Side-chain changes in a nanobody against a bacterial ferritin-like protein

The starting design is a 118-residue nanobody that sits against a helical patch and an adjoining loop of its target, a bacterial ferritin-like domain-containing protein. All structures and binding effects described here come from model predictions, and none is an experimental finding.

Target: MLRPLPGSEPARVLGLLDAFQAAEWAGAEAIGRWIVACADVRLRGGLRVIRARDRRHAALAEARLRSLGGVPGARPSRDLAALCGVVADPGVSDRSKLALLLGRLPAGEDARLGELVRGAQGDAETQALLETIVDDERASLRWLRRMRDALEREGA

Starting nanobody: QVQLVESGGGLVRPGGSLRLSCAASGSIESIISMGWYRQAPGKQRELVARIILGIVIEYADSVKGRFTISRDNAKNAVYLQMNSLKPEDTAVYYCNARVYTGGLQDYWGQGTQVTVSS

Predicted starting complex, target first:
């Protein structure tokens, strides 16, 4: 009889998936509003790709949550909700939105994503899913950095 | 429900300085930005400076290098240090707080007069 692996508690994995899917849906909603307000064609196009990617990640995490017997019910954290509010605000410039995302997300996002993958240790299917999502999220961040740098060169 | 109280306006000579203060009270947990707008007679209200999530700062081009916005998170207050004042800065200055609870909503102070004249 195999002993349970550390960190394979069903409630822990359900909680991680629930929090993650909630965060990804909220972020995608905010980006959707940003796309409407965005003036730069290149940024708008990239935001559409990132929004679609984040919605796919949210759907995959939600589906995995349900397959494990969980029910979506989490709300985004207060800090994420506030960031989403700024991203969604048509009065905030694209430059300021990028500064907040890239100033708040890179270090915190890497830690969050690493914690998610480690938290699913012992659930190989969930861990593999989250590892794939991490690669996509890092690609999105790299593209946003290039876009910020391009806009800085052109505007200043 | 957010209430904003401004203070610090007044009459000052060109080249002088003033510091505006604004304290927020009430349901402050959903505030995403605080800042200052101004309205001169016969003109529309315009952004002067704001601080977003206590981190990102935006200034109107006309005040960059002369005005500095800051925030005291513990007191839920914002301050506008106005240096090198010009007659063109004469206006009523309004504190603003923007709130997000699924939609955007603005709250405004009563305004404080700043007059720059010889």

Residues are numbered sequentially along each chain, not by an antibody scheme. In CDR2, the binder's Ile52, Leu53, Ile55 and Val56 cover a largely nonpolar surface that includes target Ala82, Leu83, Val86, Val92 and Leu100. Beside them, binder Arg50 hydrogen-bonds to the backbone of target Gly91, and binder Glu58 to target Ser93 and Ser96. Ile32 of CDR1 rests on target Ala82, Gly85 and Val86. From CDR3, Tyr100 lies against target Gly85, while Arg98 and Leu104 meet target Asp89, the arginine through a salt bridge. Each mutant is made from the running best and compared with it.

1. The first mutant changes serine 30 to aspartate and serine 33 to isoleucine, both in CDR1, and the short version is that binding is likely better. Neither serine has a steady contact with the target. Asp30 now brings a negative charge to the edge of target Arg78, and Ile33 brushes target Asp89 and Val92. Elsewhere, binder Tyr100 gains contact with target Ala81, and binder Glu58 loses its bond to the backbone of target Ser93. Either change could account for the gain, and both are carried forward in the new running best.

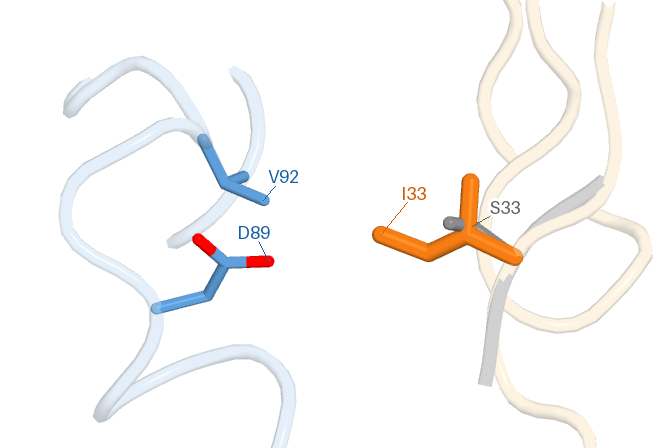
Serine 33 to isoleucine near target Asp89 and Val92, with the old side chain in gray, the new one in orange and target residues in blue. In every panel, a dashed line is a polar contact in that particular model; the text counts only contacts that most of the models share.

2. In this binder, changing isoleucine 33 to lysine is predicted to reduce binding sharply. The light contacts with target Asp89 and Val92 give way to a complex that cannot be modelled reliably. Lysine might seem a natural partner for the aspartate, but a long, charged side chain may fit poorly beside the valine and so near binder Arg50 and Arg98.

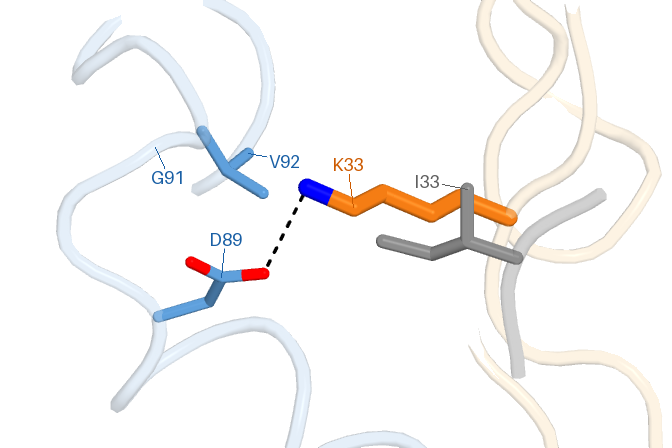
Isoleucine 33 to lysine, with target Asp89, Gly91 and Val92.

3. Changing glutamate 29 to methionine together with isoleucine 33 to lysine appears highly detrimental to predicted binding. Glu29, in CDR1, grazes target Arg78 in the running best, but the mutant has no dependable placement. Since Lys33 alone has a similar effect, we learn only that methionine does not rescue it.

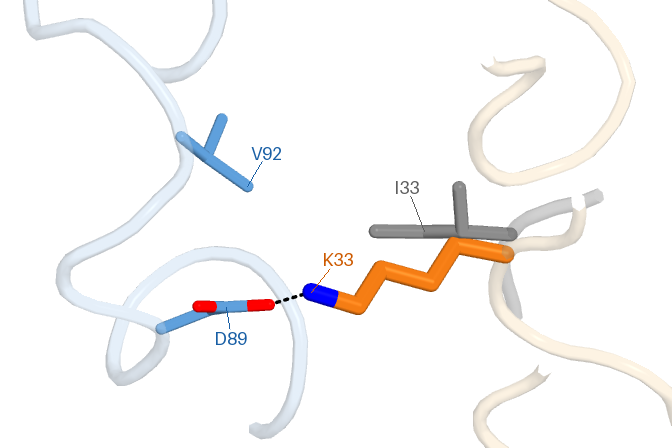
Isoleucine 33 to lysine, shown beside target Asp89 and Val92.

4. With glutamate 58 to alanine in CDR2 and leucine 104 to phenylalanine in CDR3, the binder likely ranks far below the running best. Alanine cannot make the glutamate's hydrogen bonds to target Ser93 and Ser96, and phenylalanine puts a bulky ring where leucine meets target Asp89. No clear binding arrangement emerges, and the two effects cannot be separated.

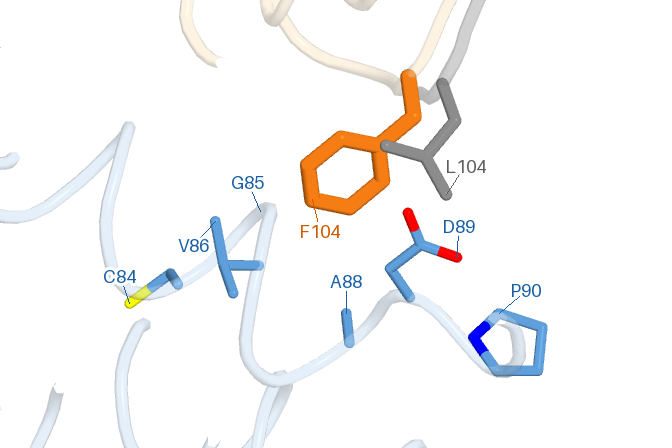
Leucine 104 to phenylalanine, with the mutant overlaid on the earlier design's pose, beside target Cys84, Gly85, Val86, Ala88, Asp89 and Pro90.

5. The mutant with valine 56 to alanine is a weaker predicted hit than the running best. This CDR2 valine touches target Ser96 and Leu100, whereas alanine reaches only the leucine. Removing two methyl groups probably leaves this part of the helix less well covered.

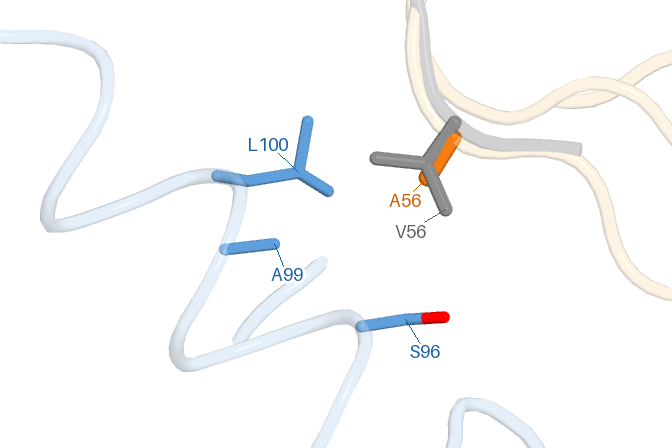
Valine 56 to alanine, with target Ser96, Ala99 and Leu100.

6. For isoleucine 52 to tyrosine, the short version is that binding is likely much worse. Ile52 sits at the center of the nonpolar patch, against target Val86, Val92 and Leu100. With tyrosine the docking becomes uncertain, plausibly because the ring is too large for that space.

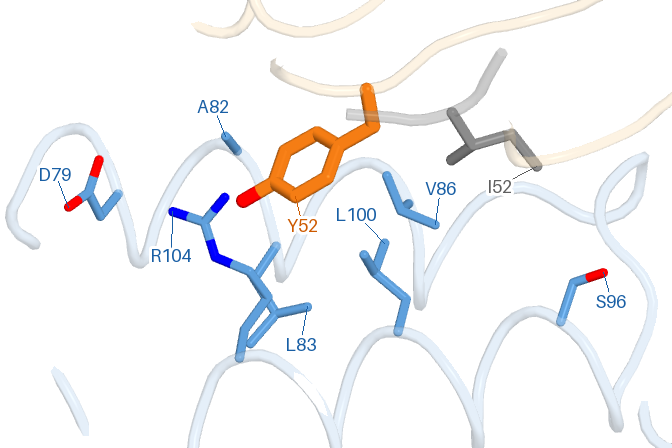
Isoleucine 52 to tyrosine, with target Asp79, Ala82, Leu83, Val86, Ser96, Leu100 and Arg104.

7. In this binder, changing isoleucine 52 to glutamine is also expected to reduce binding greatly. Again the model settles on no reliable complex. Glutamine is closer to isoleucine in size, but its amide would find few hydrogen-bonding partners among the target's valines and leucine.

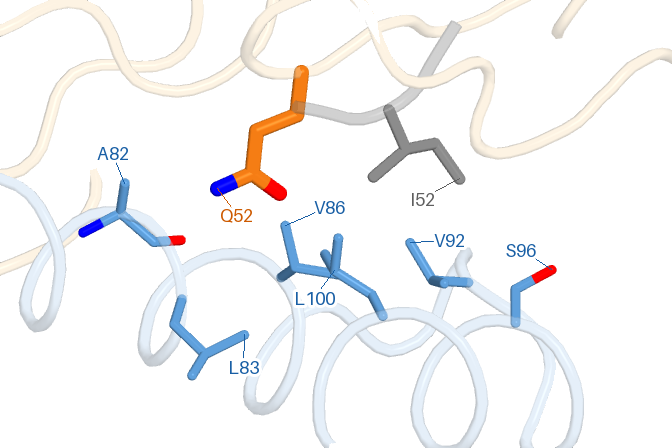
Isoleucine 52 to glutamine, with target Ala82, Leu83, Val86, Val92, Ser96 and Leu100.

8. Changing aspartate 30 to arginine appears detrimental to predicted binding. The aspartate lies just within reach of target Arg78, and its replacement puts one positive charge close to another. Repulsion is the likely cause, so even this peripheral position seems sensitive to charge.

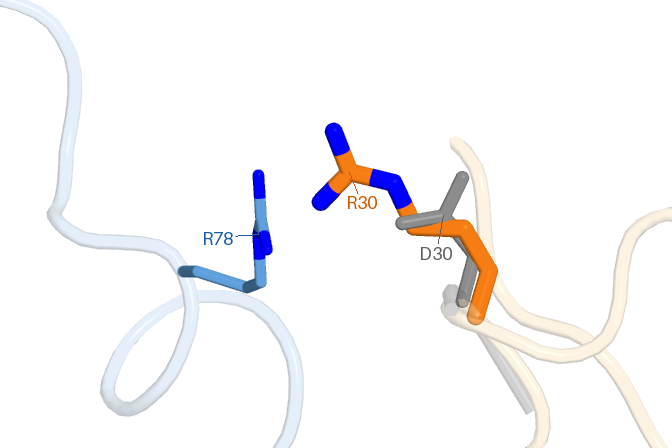
Aspartate 30 to arginine, with target Arg78.

9. With tyrosine 100 to leucine in CDR3, the binder likely ranks alongside the running best. Leucine keeps the contact with target Ala81 but gives up Gly85, and binder Ile32 slips off target Gly85 and Val86. Meanwhile, binder Glu58 regains its bond to the backbone of target Ser93 and fits against Ser96. These shifts may offset one another, and the tyrosine is retained.

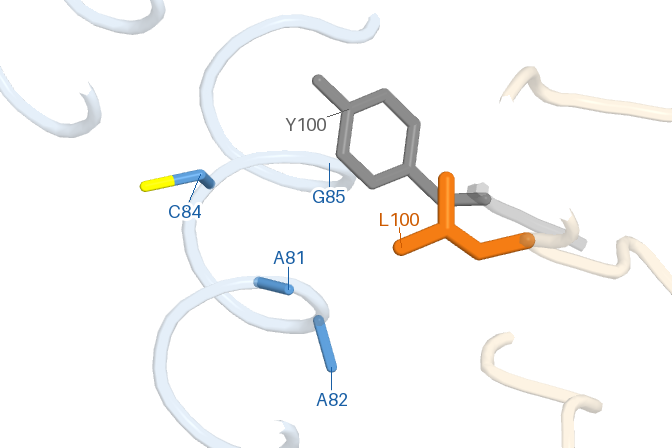
Tyrosine 100 to leucine, with target Ala81, Ala82, Cys84 and Gly85.

10. The mutant combining isoleucine 55 to proline with glutamate 58 to aspartate is a weaker predicted hit than the running best. Pro55 only skims target Leu100, where isoleucine sits firmly, and binder Ile52 loses that leucine too. Aspartate keeps the glutamate's charge but is one carbon shorter, and a faint touch on target Ser96 replaces the hydrogen bonds to Ser93 and Ser96. Either poorer packing or shorter reach could be responsible.

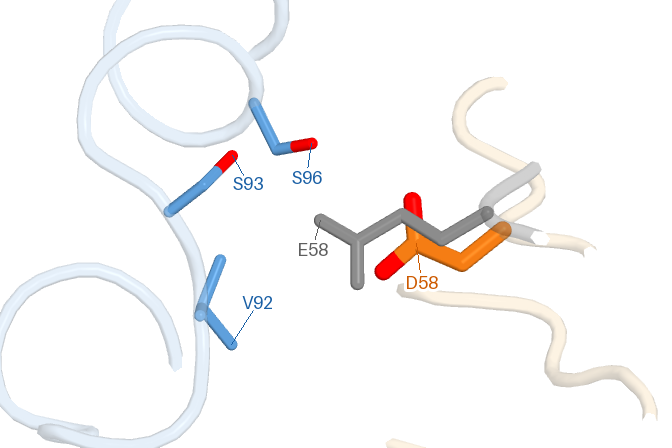
Glutamate 58 to aspartate, with target Val92, Ser93 and Ser96.

11. For leucine 53 to glutamate, the short version is that binding is likely worse. The leucine spans target Ala82, Leu83, Val86 and Leu100. Glutamate keeps only Leu100 of these and forms a salt bridge with target Arg104. Binder Tyr100 gains contact with target Val86 and a hydrogen bond to Asp89, but binder Ile32 leaves target Gly85 and Val86, and Ile52 leaves target Leu100. The new polar interactions apparently do not repay the lost nonpolar packing.

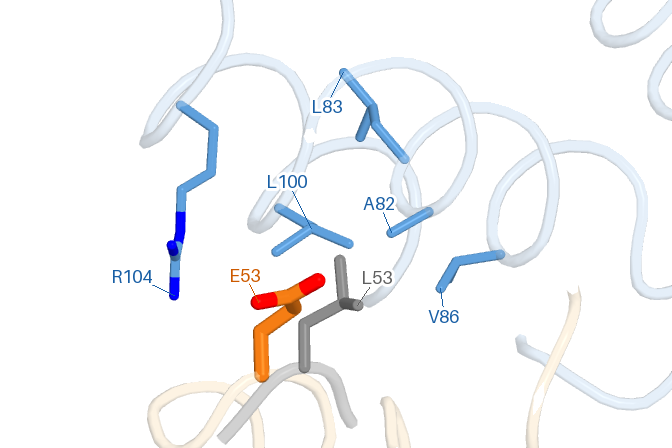
Leucine 53 to glutamate, with target Ala82, Leu83, Val86, Leu100 and Arg104.

12. In this binder, changing isoleucine 33 to phenylalanine along with isoleucine 52 to leucine is predicted to reduce binding severely. Both isoleucines border target Val92, and without them the nanobody has no well-defined position. The new side chains are still hydrophobic, which points to shape as the problem, though neither change can be singled out.

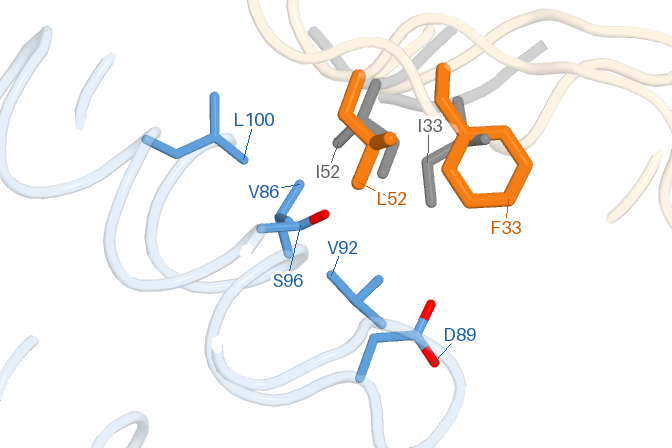
Isoleucine 52 to leucine and isoleucine 33 to phenylalanine, with target Val86, Asp89, Val92, Ser96 and Leu100.

13. Changing leucine 104 to proline appears beneficial to predicted binding. Proline makes only slight contact with target Asp89, against which the leucine rests. Binder Tyr100 now lies on target Val86 and hydrogen-bonds to Asp89, and binder Glu58 settles against target Ser96. In exchange, binder Ile32 loses target Gly85 and Val86, and Ile52 loses target Val92. Proline restricts the backbone and may hold CDR3 in a favorable shape. This mutant becomes the running best.

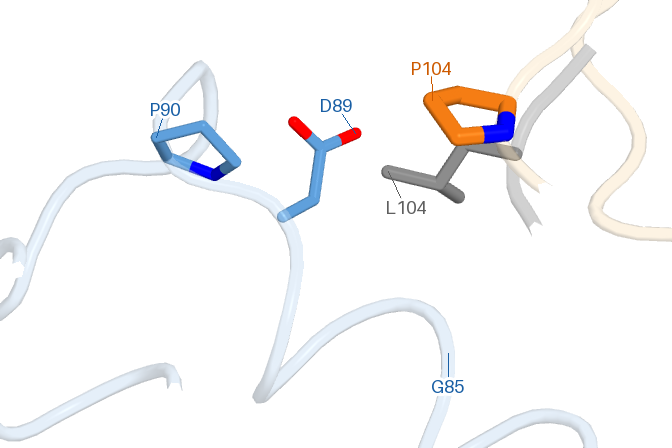
Leucine 104 to proline, with target Gly85, Asp89 and Pro90.

14. With glycine 102 to histidine, the binder likely ranks alongside the running best. Neither residue makes a lasting contact with the target, so this CDR3 position probably has room to spare. The glycine stays.

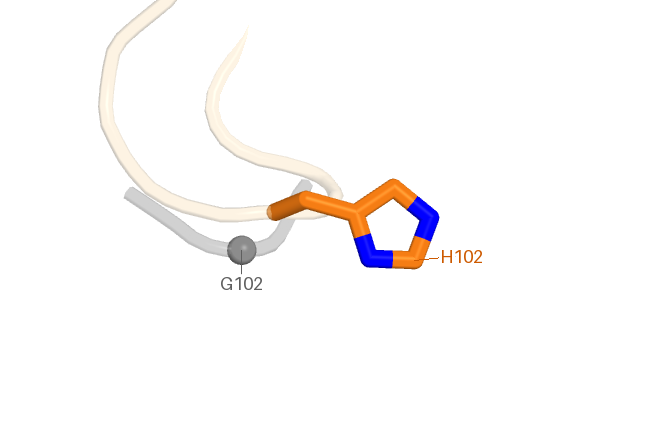
Glycine 102 to histidine, with no target residue close enough to be drawn.

15. The mutant with isoleucine 52 to valine is a much weaker predicted hit than the running best. Valine touches target Val86 and Leu100 just as isoleucine does, so the contacts do not explain the drop. Taken with the other changes here, it suggests that the site needs isoleucine's particular size and shape.

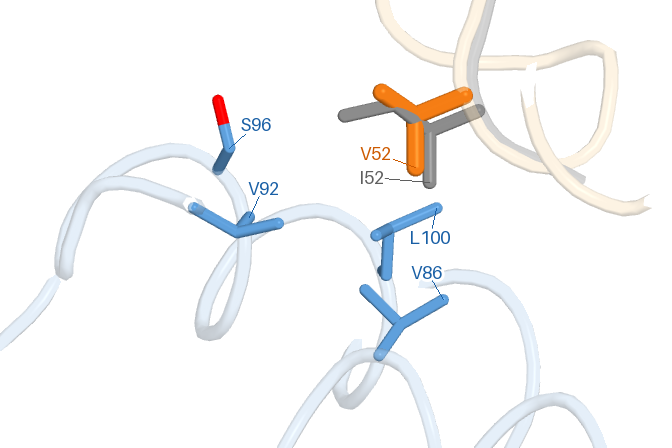
Isoleucine 52 to valine, with target Val86, Val92, Ser96 and Leu100.

16. For leucine 53 to phenylalanine plus valine 56 to tryptophan, the short version is that binding is likely worse. Phe53 keeps target Leu83 and Val86 and adds Ala82 and Arg104, but loses target Leu100. Trp56 keeps the valine's contacts with target Ser96, Ala99 and Leu100 and adds a hydrogen bond to Ser96. Binder Glu58, however, loses its bond to target Ser93 and its close fit against Ser96. One or both rings may crowd the neighboring interactions.

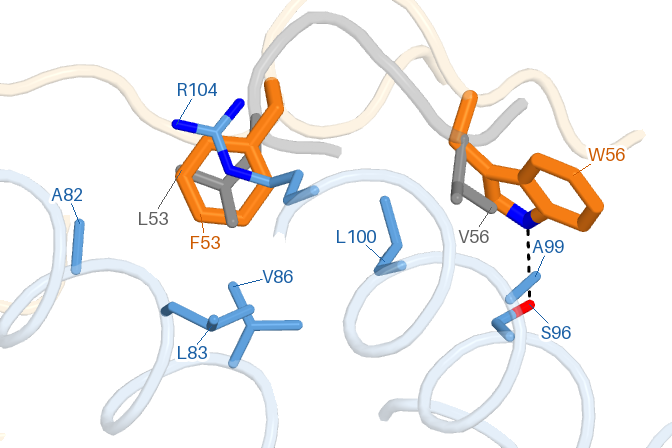
Leucine 53 to phenylalanine and valine 56 to tryptophan, with target Ala82, Leu83, Val86, Ser96, Ala99, Leu100 and Arg104.

17. In this binder, changing isoleucine 32 to alanine is predicted to boost binding. In the running best, this CDR1 isoleucine rests only on target Ala82, and alanine instead lightly touches Val86. The contacts offer no clear explanation, although a smaller side chain may let neighboring residues settle against the helix. The change is kept.

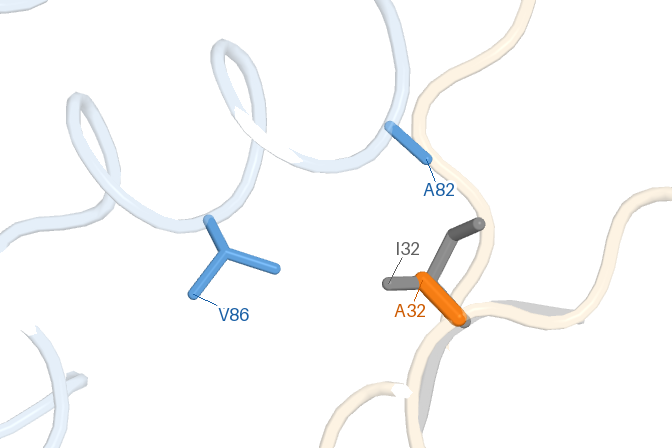
Isoleucine 32 to alanine, with target Ala82 and Val86.

This last mutant is the best overall, with predicted binding far better than the starting design's and a confidently modelled interface. It carries serine 30 to aspartate, isoleucine 32 to alanine, serine 33 to isoleucine and leucine 104 to proline.

Final nanobody: QVQLVESGGGLVRPGGSLRLSCAASGSIEDIAIMGWYRQAPGKQRELVARIILGIVIEYADSVKGRFTISRDNAKNAVYLQMNSLKPEDTAVYYCNARVYTGGPQDYWGQGTQVTVSS

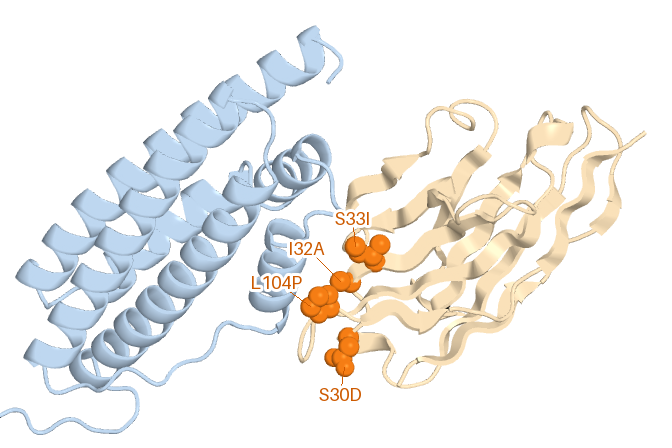
The final complex, with the target in pale blue, the binder in pale orange and side chains that differ from the start as orange spheres.

Against this target, the predictions favor an aliphatic CDR2 core over the surface around target Val86 and Leu100. Binder position 52 is strict in wanting isoleucine, supported by Leu53, Ile55 and Val56. Around that core, the favored design matches the target's polar groups. Binder Asp30 forms a salt bridge with target Arg78, and binder Arg98 forms one with target Asp89. Binder Arg50 hydrogen-bonds to the backbone of target Gly91, Glu58 to target Ser93 and Ser96, and Tyr100 to target Asp89. Arg50 and Arg98 are never varied, so their importance is inferred from contacts alone. At the margins, the predictions favor a small residue at binder position 32 and proline at 104, with Ile33 supported only as part of a pair with Asp30.

The predictions disfavor positive charge at binder positions 30 and 33, glutamate at 53, a shorter side chain at 56 and every tested replacement at 52. Aromatic rings at 53 and 56 together, and the mutants that shorten Glu58, also fare worse, though those results come from combined changes.